A binder for this site has to satisfy two kinds of chemistry at once: exposed aromatic and aliphatic side chains, and a loop whose glycines leave polar backbone open to solvent, with charged residues close by. The target is an immunity protein 35 domain-containing protein from Streptomyces. Every structure and binding outcome here comes from computational prediction rather than measurement.

Target sequence: MLTKEVAFSQAEQFLAEKSKEWGEEGALRLDKENSFSDGDTLIALYNTIAYLDHGDEKQRLGGNMPIGVDMRTGTCRLLSFEEVLEYMNKGLIQ

Starting minibinder, 64 residues: SDIELFEKIKDIAKELKEKLDDSDTYDVSVEVKDDDGNEVERKVELFIDKGDDEAHFRYRRLDV

Predicted structure:
């Protein structure tokens, strides 16, 4: 089982790769404060640095699927729409 | 609500991905209900990445 700190490190690497793919390199970071665990999965949220660090609401992303980190393996993936919708209905994601 | 916005944007993103050959961005408007039950317009800039599966998209609110 990974520690939470190592799992966040895996999520940061995954986000860096996705940011490059999306043309957003350097613009996004993890929102660790609002991230949470669900069983053996760390649900790592992220958004723009402009929003998270500077309060720029115009740069706040929506629809950005969180990163699920499997704490057993360190494998990262983007959550599905249905997974996110369930968390939103539970009040765990805004 | 944010849930209603999320669901409506997903439907638009699905339809647009079916019609597109490449990744692109779109300015979209949808109507959702606010906390008082009134219909209000939400404007977003929608990012669609052809390489992602159908459920993956990102947007920014333009009406903030």
């Amino acid at each position: 089982m990974l520690t939470k700190e190592v799992a966040f490190s895996q999520a940061e690497q995954f986000l860096a790769e996705k940011s490059k793919e999306w043309g957003e390199e350097g613009a996004l970071r993890l929102d660790k404060e609002n991230s949470f665990s669900d069983g053996d999965t760390l649900i790592a949220l992220y958004n723009t640095i402009a929003y998270l660090d500077h309060g720029d609401e115009k740069q706040r992303l929506g629809g950005n699927m969180p990163i699920g980190v499997d704490m057993r393996t360190g494998t990262c993936r983007l959550l599905s729409f249905e997974e996110v919708l369930e968390y939103m209905n539970k009040g765990l994601i805004q | 609500s944010d849930i209603e916005l999320f669901e409506k944007i997903k439907d638009i993103a699905k339809e647009l991905k079916e019609k597109l050959d490449d990744s692109d961005t779109y300015d979209v408007s949808v109507e959702v209900k606010d906390d008082d039950g009134n219909e209000v317009e939400r404007k977003v800039e929608l990012f669609i990445d052809k390489g992602d599966d159908e459920a993956h998209f990102r947007y920014r609110r333009l009406d903030v």

At the start, the binder's first helix lays I3, F6, E7 and K10 against the target helix spanning F81 to N89. Its third strand follows the target's loop, where binder Y59 makes a backbone hydrogen bond with target G62. Each trial is compared with the parent, the best design so far.

## Trial 1: positions 10 and 57

Changing K to M at position 10 and F to W at position 57 is predicted to be harmless, without improving on the parent. Methionine rests on target F81 as lysine did. The tryptophan keeps target M65 but leaves G63, and its binder neighbours H56 and R58 lose some packing. Neither change is kept.

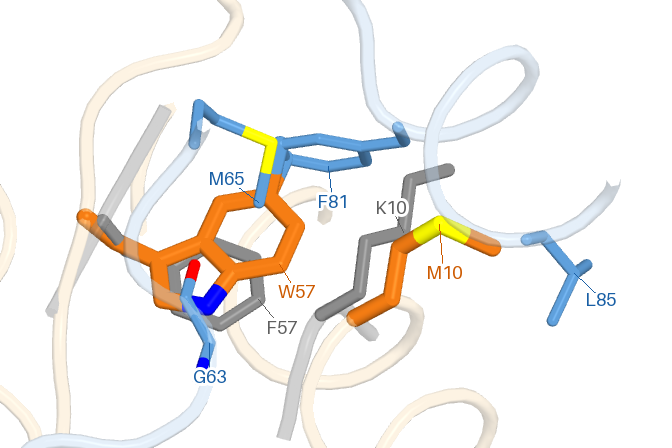
F to W at 57 and K to M at 10 near target G63, M65 and F81, with old side chains gray, new ones orange and the target blue. Here and below, any dashes link polar atoms that lie close in one sampled model; the discussion ignores those that don't recur across predictions.

## Trial 2: positions 51 and 58

With G to K at position 51 and R to F at position 58, predicted affinity rises sharply. The new loop lysine forms a salt bridge with target E21. On the third strand, phenylalanine gives up arginine's salt bridge to target E24 but lies against W22, E24, L61 and N64, while binder F47 also meets target W22. An aromatic cluster may explain the gain, though this trial cannot separate the two changes. Both enter the parent.

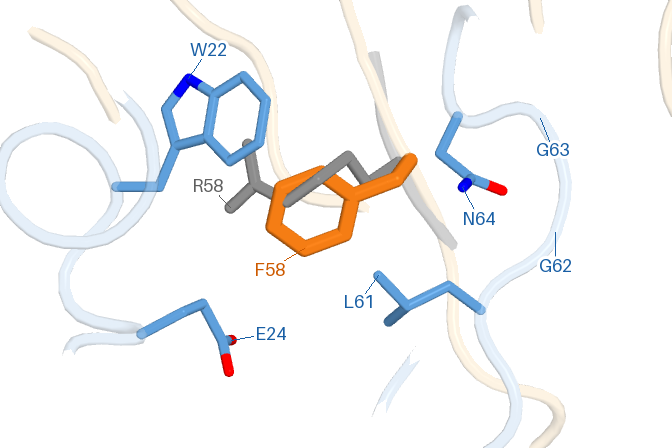
R to F at 58 among target W22, E24, L61 and N64.

## Trial 3: positions 6 and 60

The variant with F to Y at position 6 and R to E at position 60 is predicted to bind far more weakly. In the parent, binder R60 forms a salt bridge with target E24, hydrogen-bonds to Q59 and lies along L61. Glutamate does none of this, and E24 may repel it. Tyrosine loses target M65, V84 and L85, and binder Y59 loses its backbone bond. Either change could be responsible, and both are dropped.

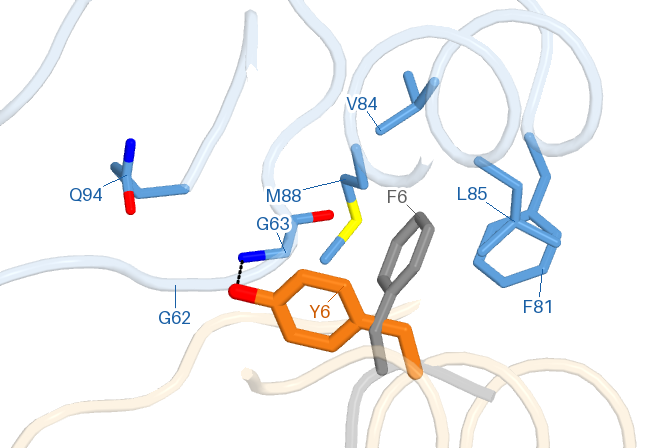
F to Y at 6 near target G62, G63, F81 and M88.

## Trial 4: positions 58 and 60

Predicted affinity falls steeply with F to L at position 58 and R to D at position 60. The binder shifts, and leucine reaches only target G63. The backbone bond to target G62 passes from binder Y59 to D60, which retains none of arginine's contacts. Shortening both side chains may let the strand slip. The parent stands.

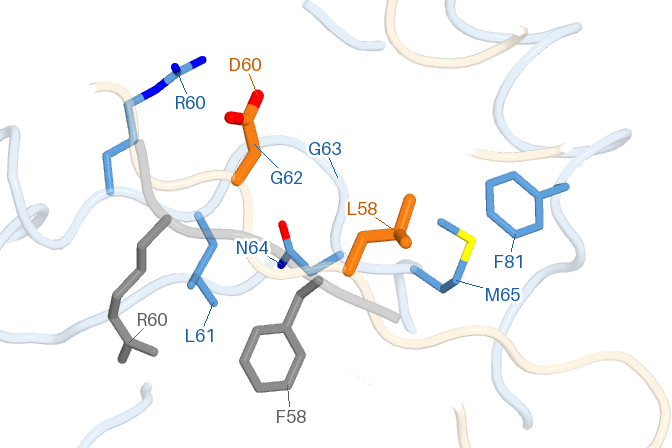
F to L at 58 and R to D at 60 along target residues R60 to M65.

## Trial 5: positions 10 and 60

Together, K to G at position 10 and R to K at position 60 leave predicted affinity about level. Glycine only grazes target F81, but binder K14 and F57 now meet that ring. Lysine 60 preserves the contacts with target Q59 and L61 without the E24 salt bridge, suggesting that the bridge itself is dispensable. The parent is retained.

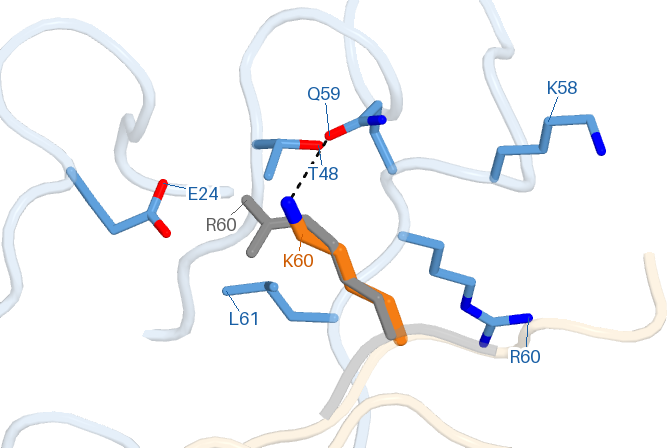
R to K at 60 near target E24, Q59 and L61.

## Trial 6: position 60

On its own, R to W at position 60 is expected to reduce affinity. Tryptophan still covers target Q59 and L61, but the hydrogen bond and salt bridge disappear, and binder V64 loses its contact with target E57 and its backbone bond to K58. Bulk apparently cannot replace a flexible, positive side chain, so arginine stays.

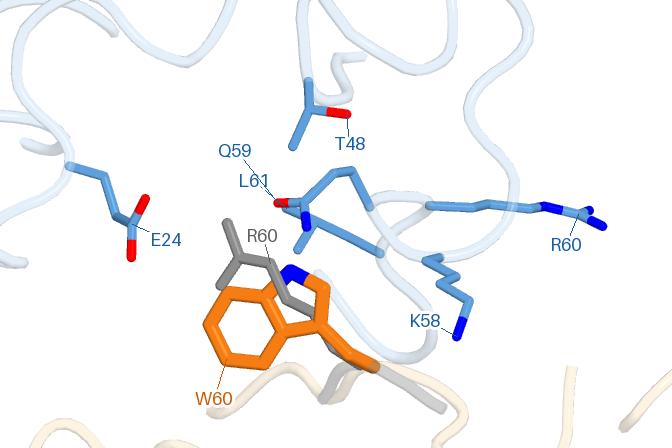
R to W at 60 beside target K58, Q59 and L61.

## Trial 7: positions 2 and 56

Introducing D to R at position 2 and H to I at position 56 makes little predicted difference. Arginine trades a glancing contact with target M88 for one with Q94, and approaches the like charge of target R60. Isoleucine keeps target L78 but loses M65 and the hydrogen bond to the L79 backbone, which therefore looks optional. Neither change carries forward.

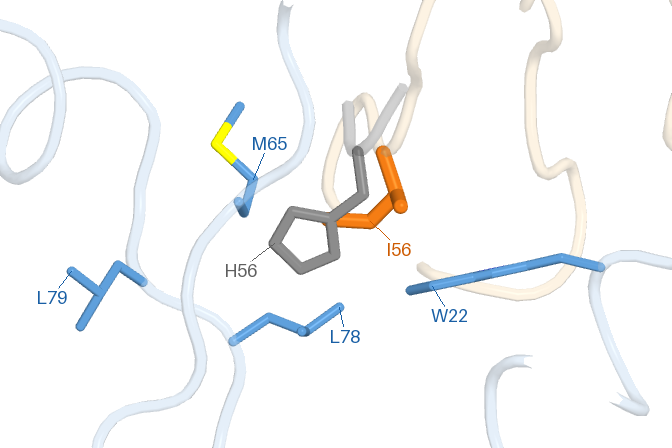
H to I at 56 near target M65, L78 and L79.

## Trial 8: position 60

Changing R to N at position 60 is predicted to be very harmful. Asparagine hydrogen-bonds to the backbone of target K58 but abandons E24, Q59 and L61. Alongside lysine and tryptophan, this suggests that both reach and positive charge matter here. The parent keeps arginine.

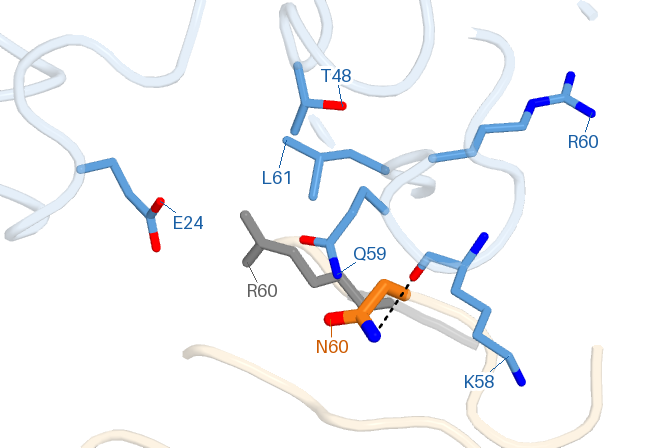
R to N at 60 with target E24, K58, Q59 and L61.

## Trial 9: position 3

Predicted affinity holds steady with I to V at position 3. Both side chains touch target M88 from the first helix, so isoleucine's extra carbon seems to add little. The parent is unchanged.

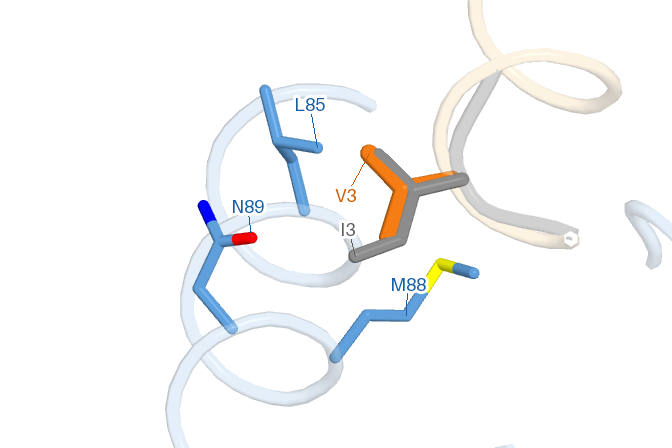
I to V at 3 near target L85, M88 and N89.

## Trial 10: position 11

The change of D to I at position 11 is expected to enhance affinity, and it joins the parent. Neither residue makes a lasting contact with the target. Elsewhere, binder D49 approaches the like charge of target E21, and binder E54 leaves target S80. These contacts do not explain the gain; an effect on the binder's own helix is possible.

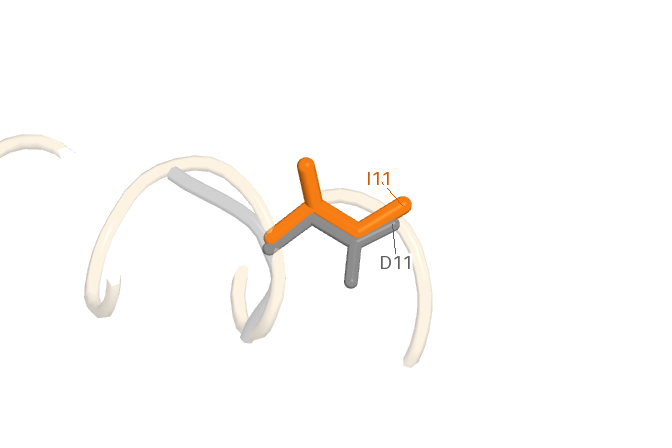
D to I at 11, with no target residue near enough to draw.

## Trial 11: positions 56 and 64

With H to M at position 56 and V to R at position 64, the design is predicted to bind more weakly. Methionine keeps target L78 and adds W22, but loses M65 and the L79 hydrogen bond. The terminal arginine gains a salt bridge to target E57, yet loses valine's packing and backbone bond to K58 and sits near target R60. Repulsion there may contribute, although neither change is isolated. Both are discarded.

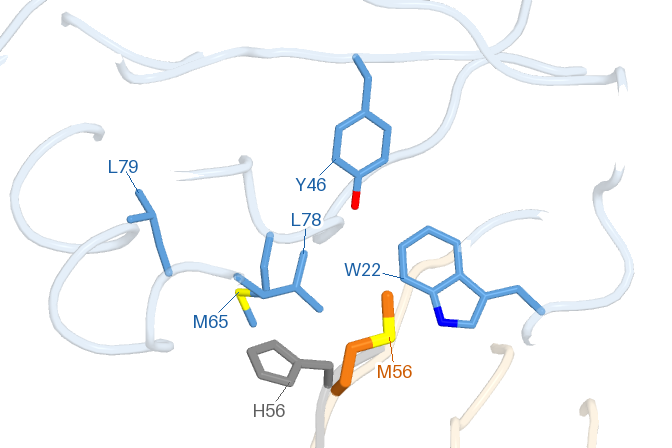
H to M at 56 among target W22, M65, L78 and L79.

## Trial 12: position 6

Changing F to R at position 6 is predicted to be essentially neutral. Arginine keeps target G63, F81 and M88, loses M65, V84 and L85, and hydrogen-bonds to the Q94 backbone. That bond, with new contacts from binder E7 and F57 to target F81, may offset the lost packing. Phenylalanine remains in the parent.

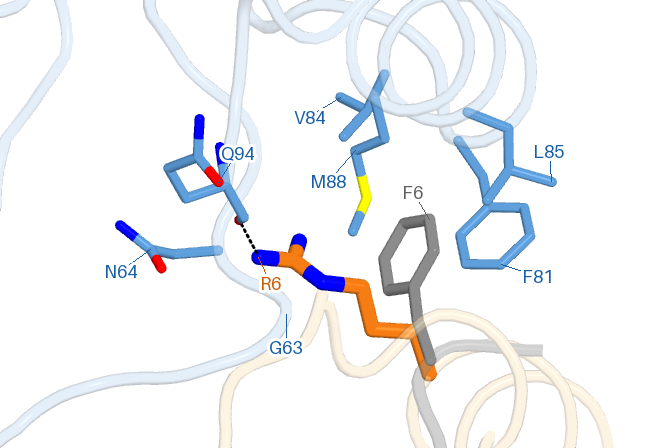
F to R at 6 near target G63, F81, M88 and Q94.

## Trial 13: position 58

After F to R at position 58, predicted affinity falls sharply. Arginine touches the same target residues, adding a salt bridge to E24 and a hydrogen bond to the W22 backbone. However, binder F47 and D49 no longer lie against target W22, and binder V64 loses its backbone bond. This reversal isolates phenylalanine's value, which probably comes from organizing the packing around W22. It stays.

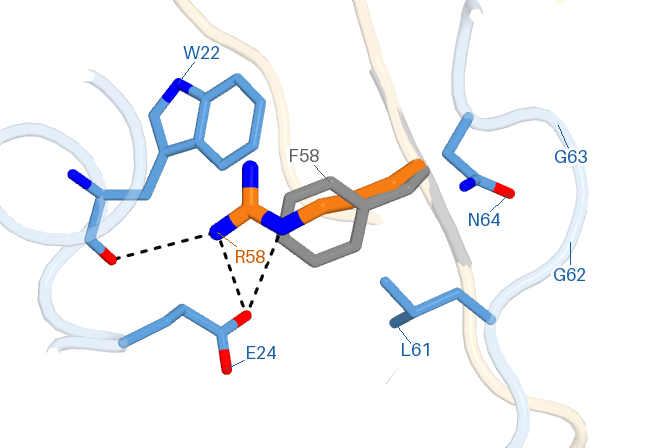
F to R at 58 among target W22, E24, L61 and N64.

## Trial 14: positions 6 and 56

Pairing F to R at position 6 with H to N at position 56 is predicted to be harmless but no help. Arginine again exchanges some nonpolar contact for a bond to target Q94. Asparagine, like isoleucine earlier, retains only target L78, suggesting that position 56 tolerates varied chemistry. The parent stands.

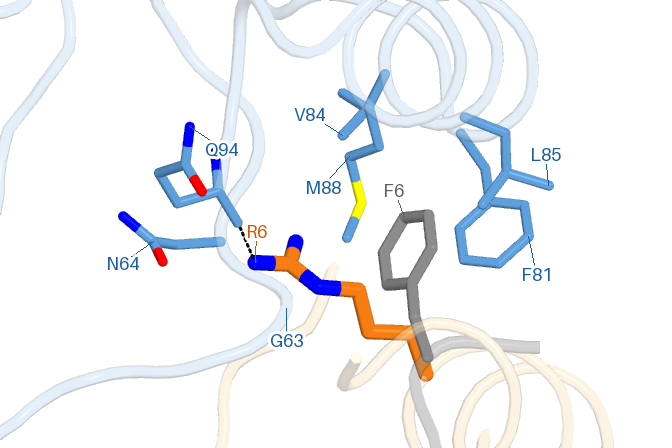
F to R at 6 beside target F81, M88 and Q94.

## Trial 15: position 14

With K to R at position 14, predicted binding is much the same. Neither helix residue consistently touches the target, and the charge is conserved. The change is not kept.

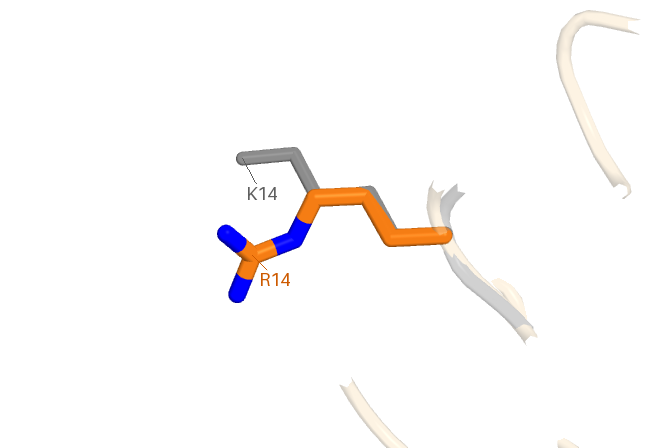
K to R at 14, with no target residue close enough to show.

## Trial 16: positions 6 and 7

Combining F to R at position 6 with E to K at position 7 hardly moves predicted affinity. Arginine repeats its earlier contacts, while lysine keeps glutamate's contact with target L85 and adds F81. The tolerated charge reversal suggests that position 7 contributes mainly through its carbon chain. Neither change is adopted.

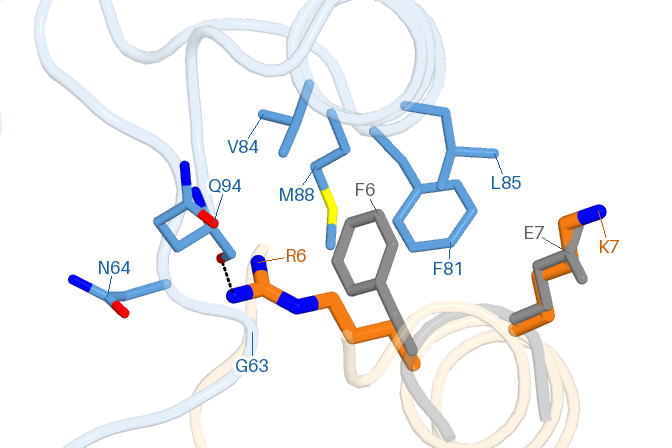
F to R at 6 and E to K at 7 near target F81, L85, M88 and Q94.

## What the target wants

The best design comes from trial 10 and is predicted to bind far more tightly than the start, with a confidently modelled interface. It carries D to I at position 11, G to K at position 51 and R to F at position 58.

Final sequence: SDIELFEKIKIIAKELKEKLDDSDTYDVSVEVKDDDGNEVERKVELFIDKKDDEAHFFYRRLDV

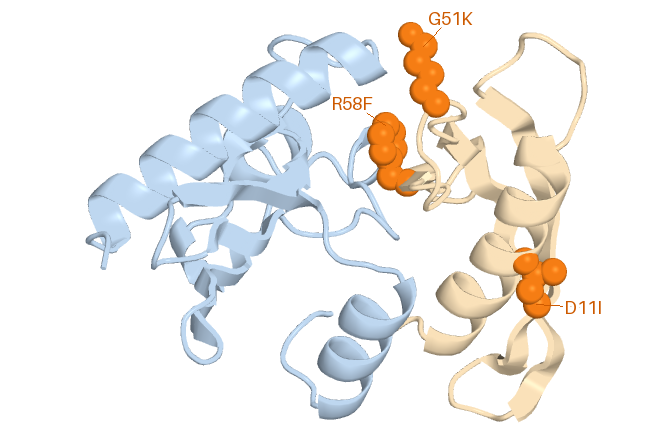
The final complex, with the target pale blue, the binder pale orange and side chains that differ from the start as orange spheres.

The predictions favor a binder anchored by its third strand. Phenylalanine at 58 joins binder F47 against target W22, binder Y59 pairs with the backbone of target G62, and a long, positive side chain at 60 reaches target Q59 and L61. The first helix covers target F81, L85 and M88 more permissively, accepting valine at 3 or arginine at 6. Isoleucine at 11 is favored for reasons the contacts do not reveal. Lysine at 51 is never tested alone, and its salt bridge is absent from the final model.

The predictions argue against arginine at 58 and asparagine or tryptophan at 60. Acidic residues at 60, leucine at 58, tyrosine at 6, methionine at 56 and arginine at 64 also deserve caution, though each appears only in a paired change.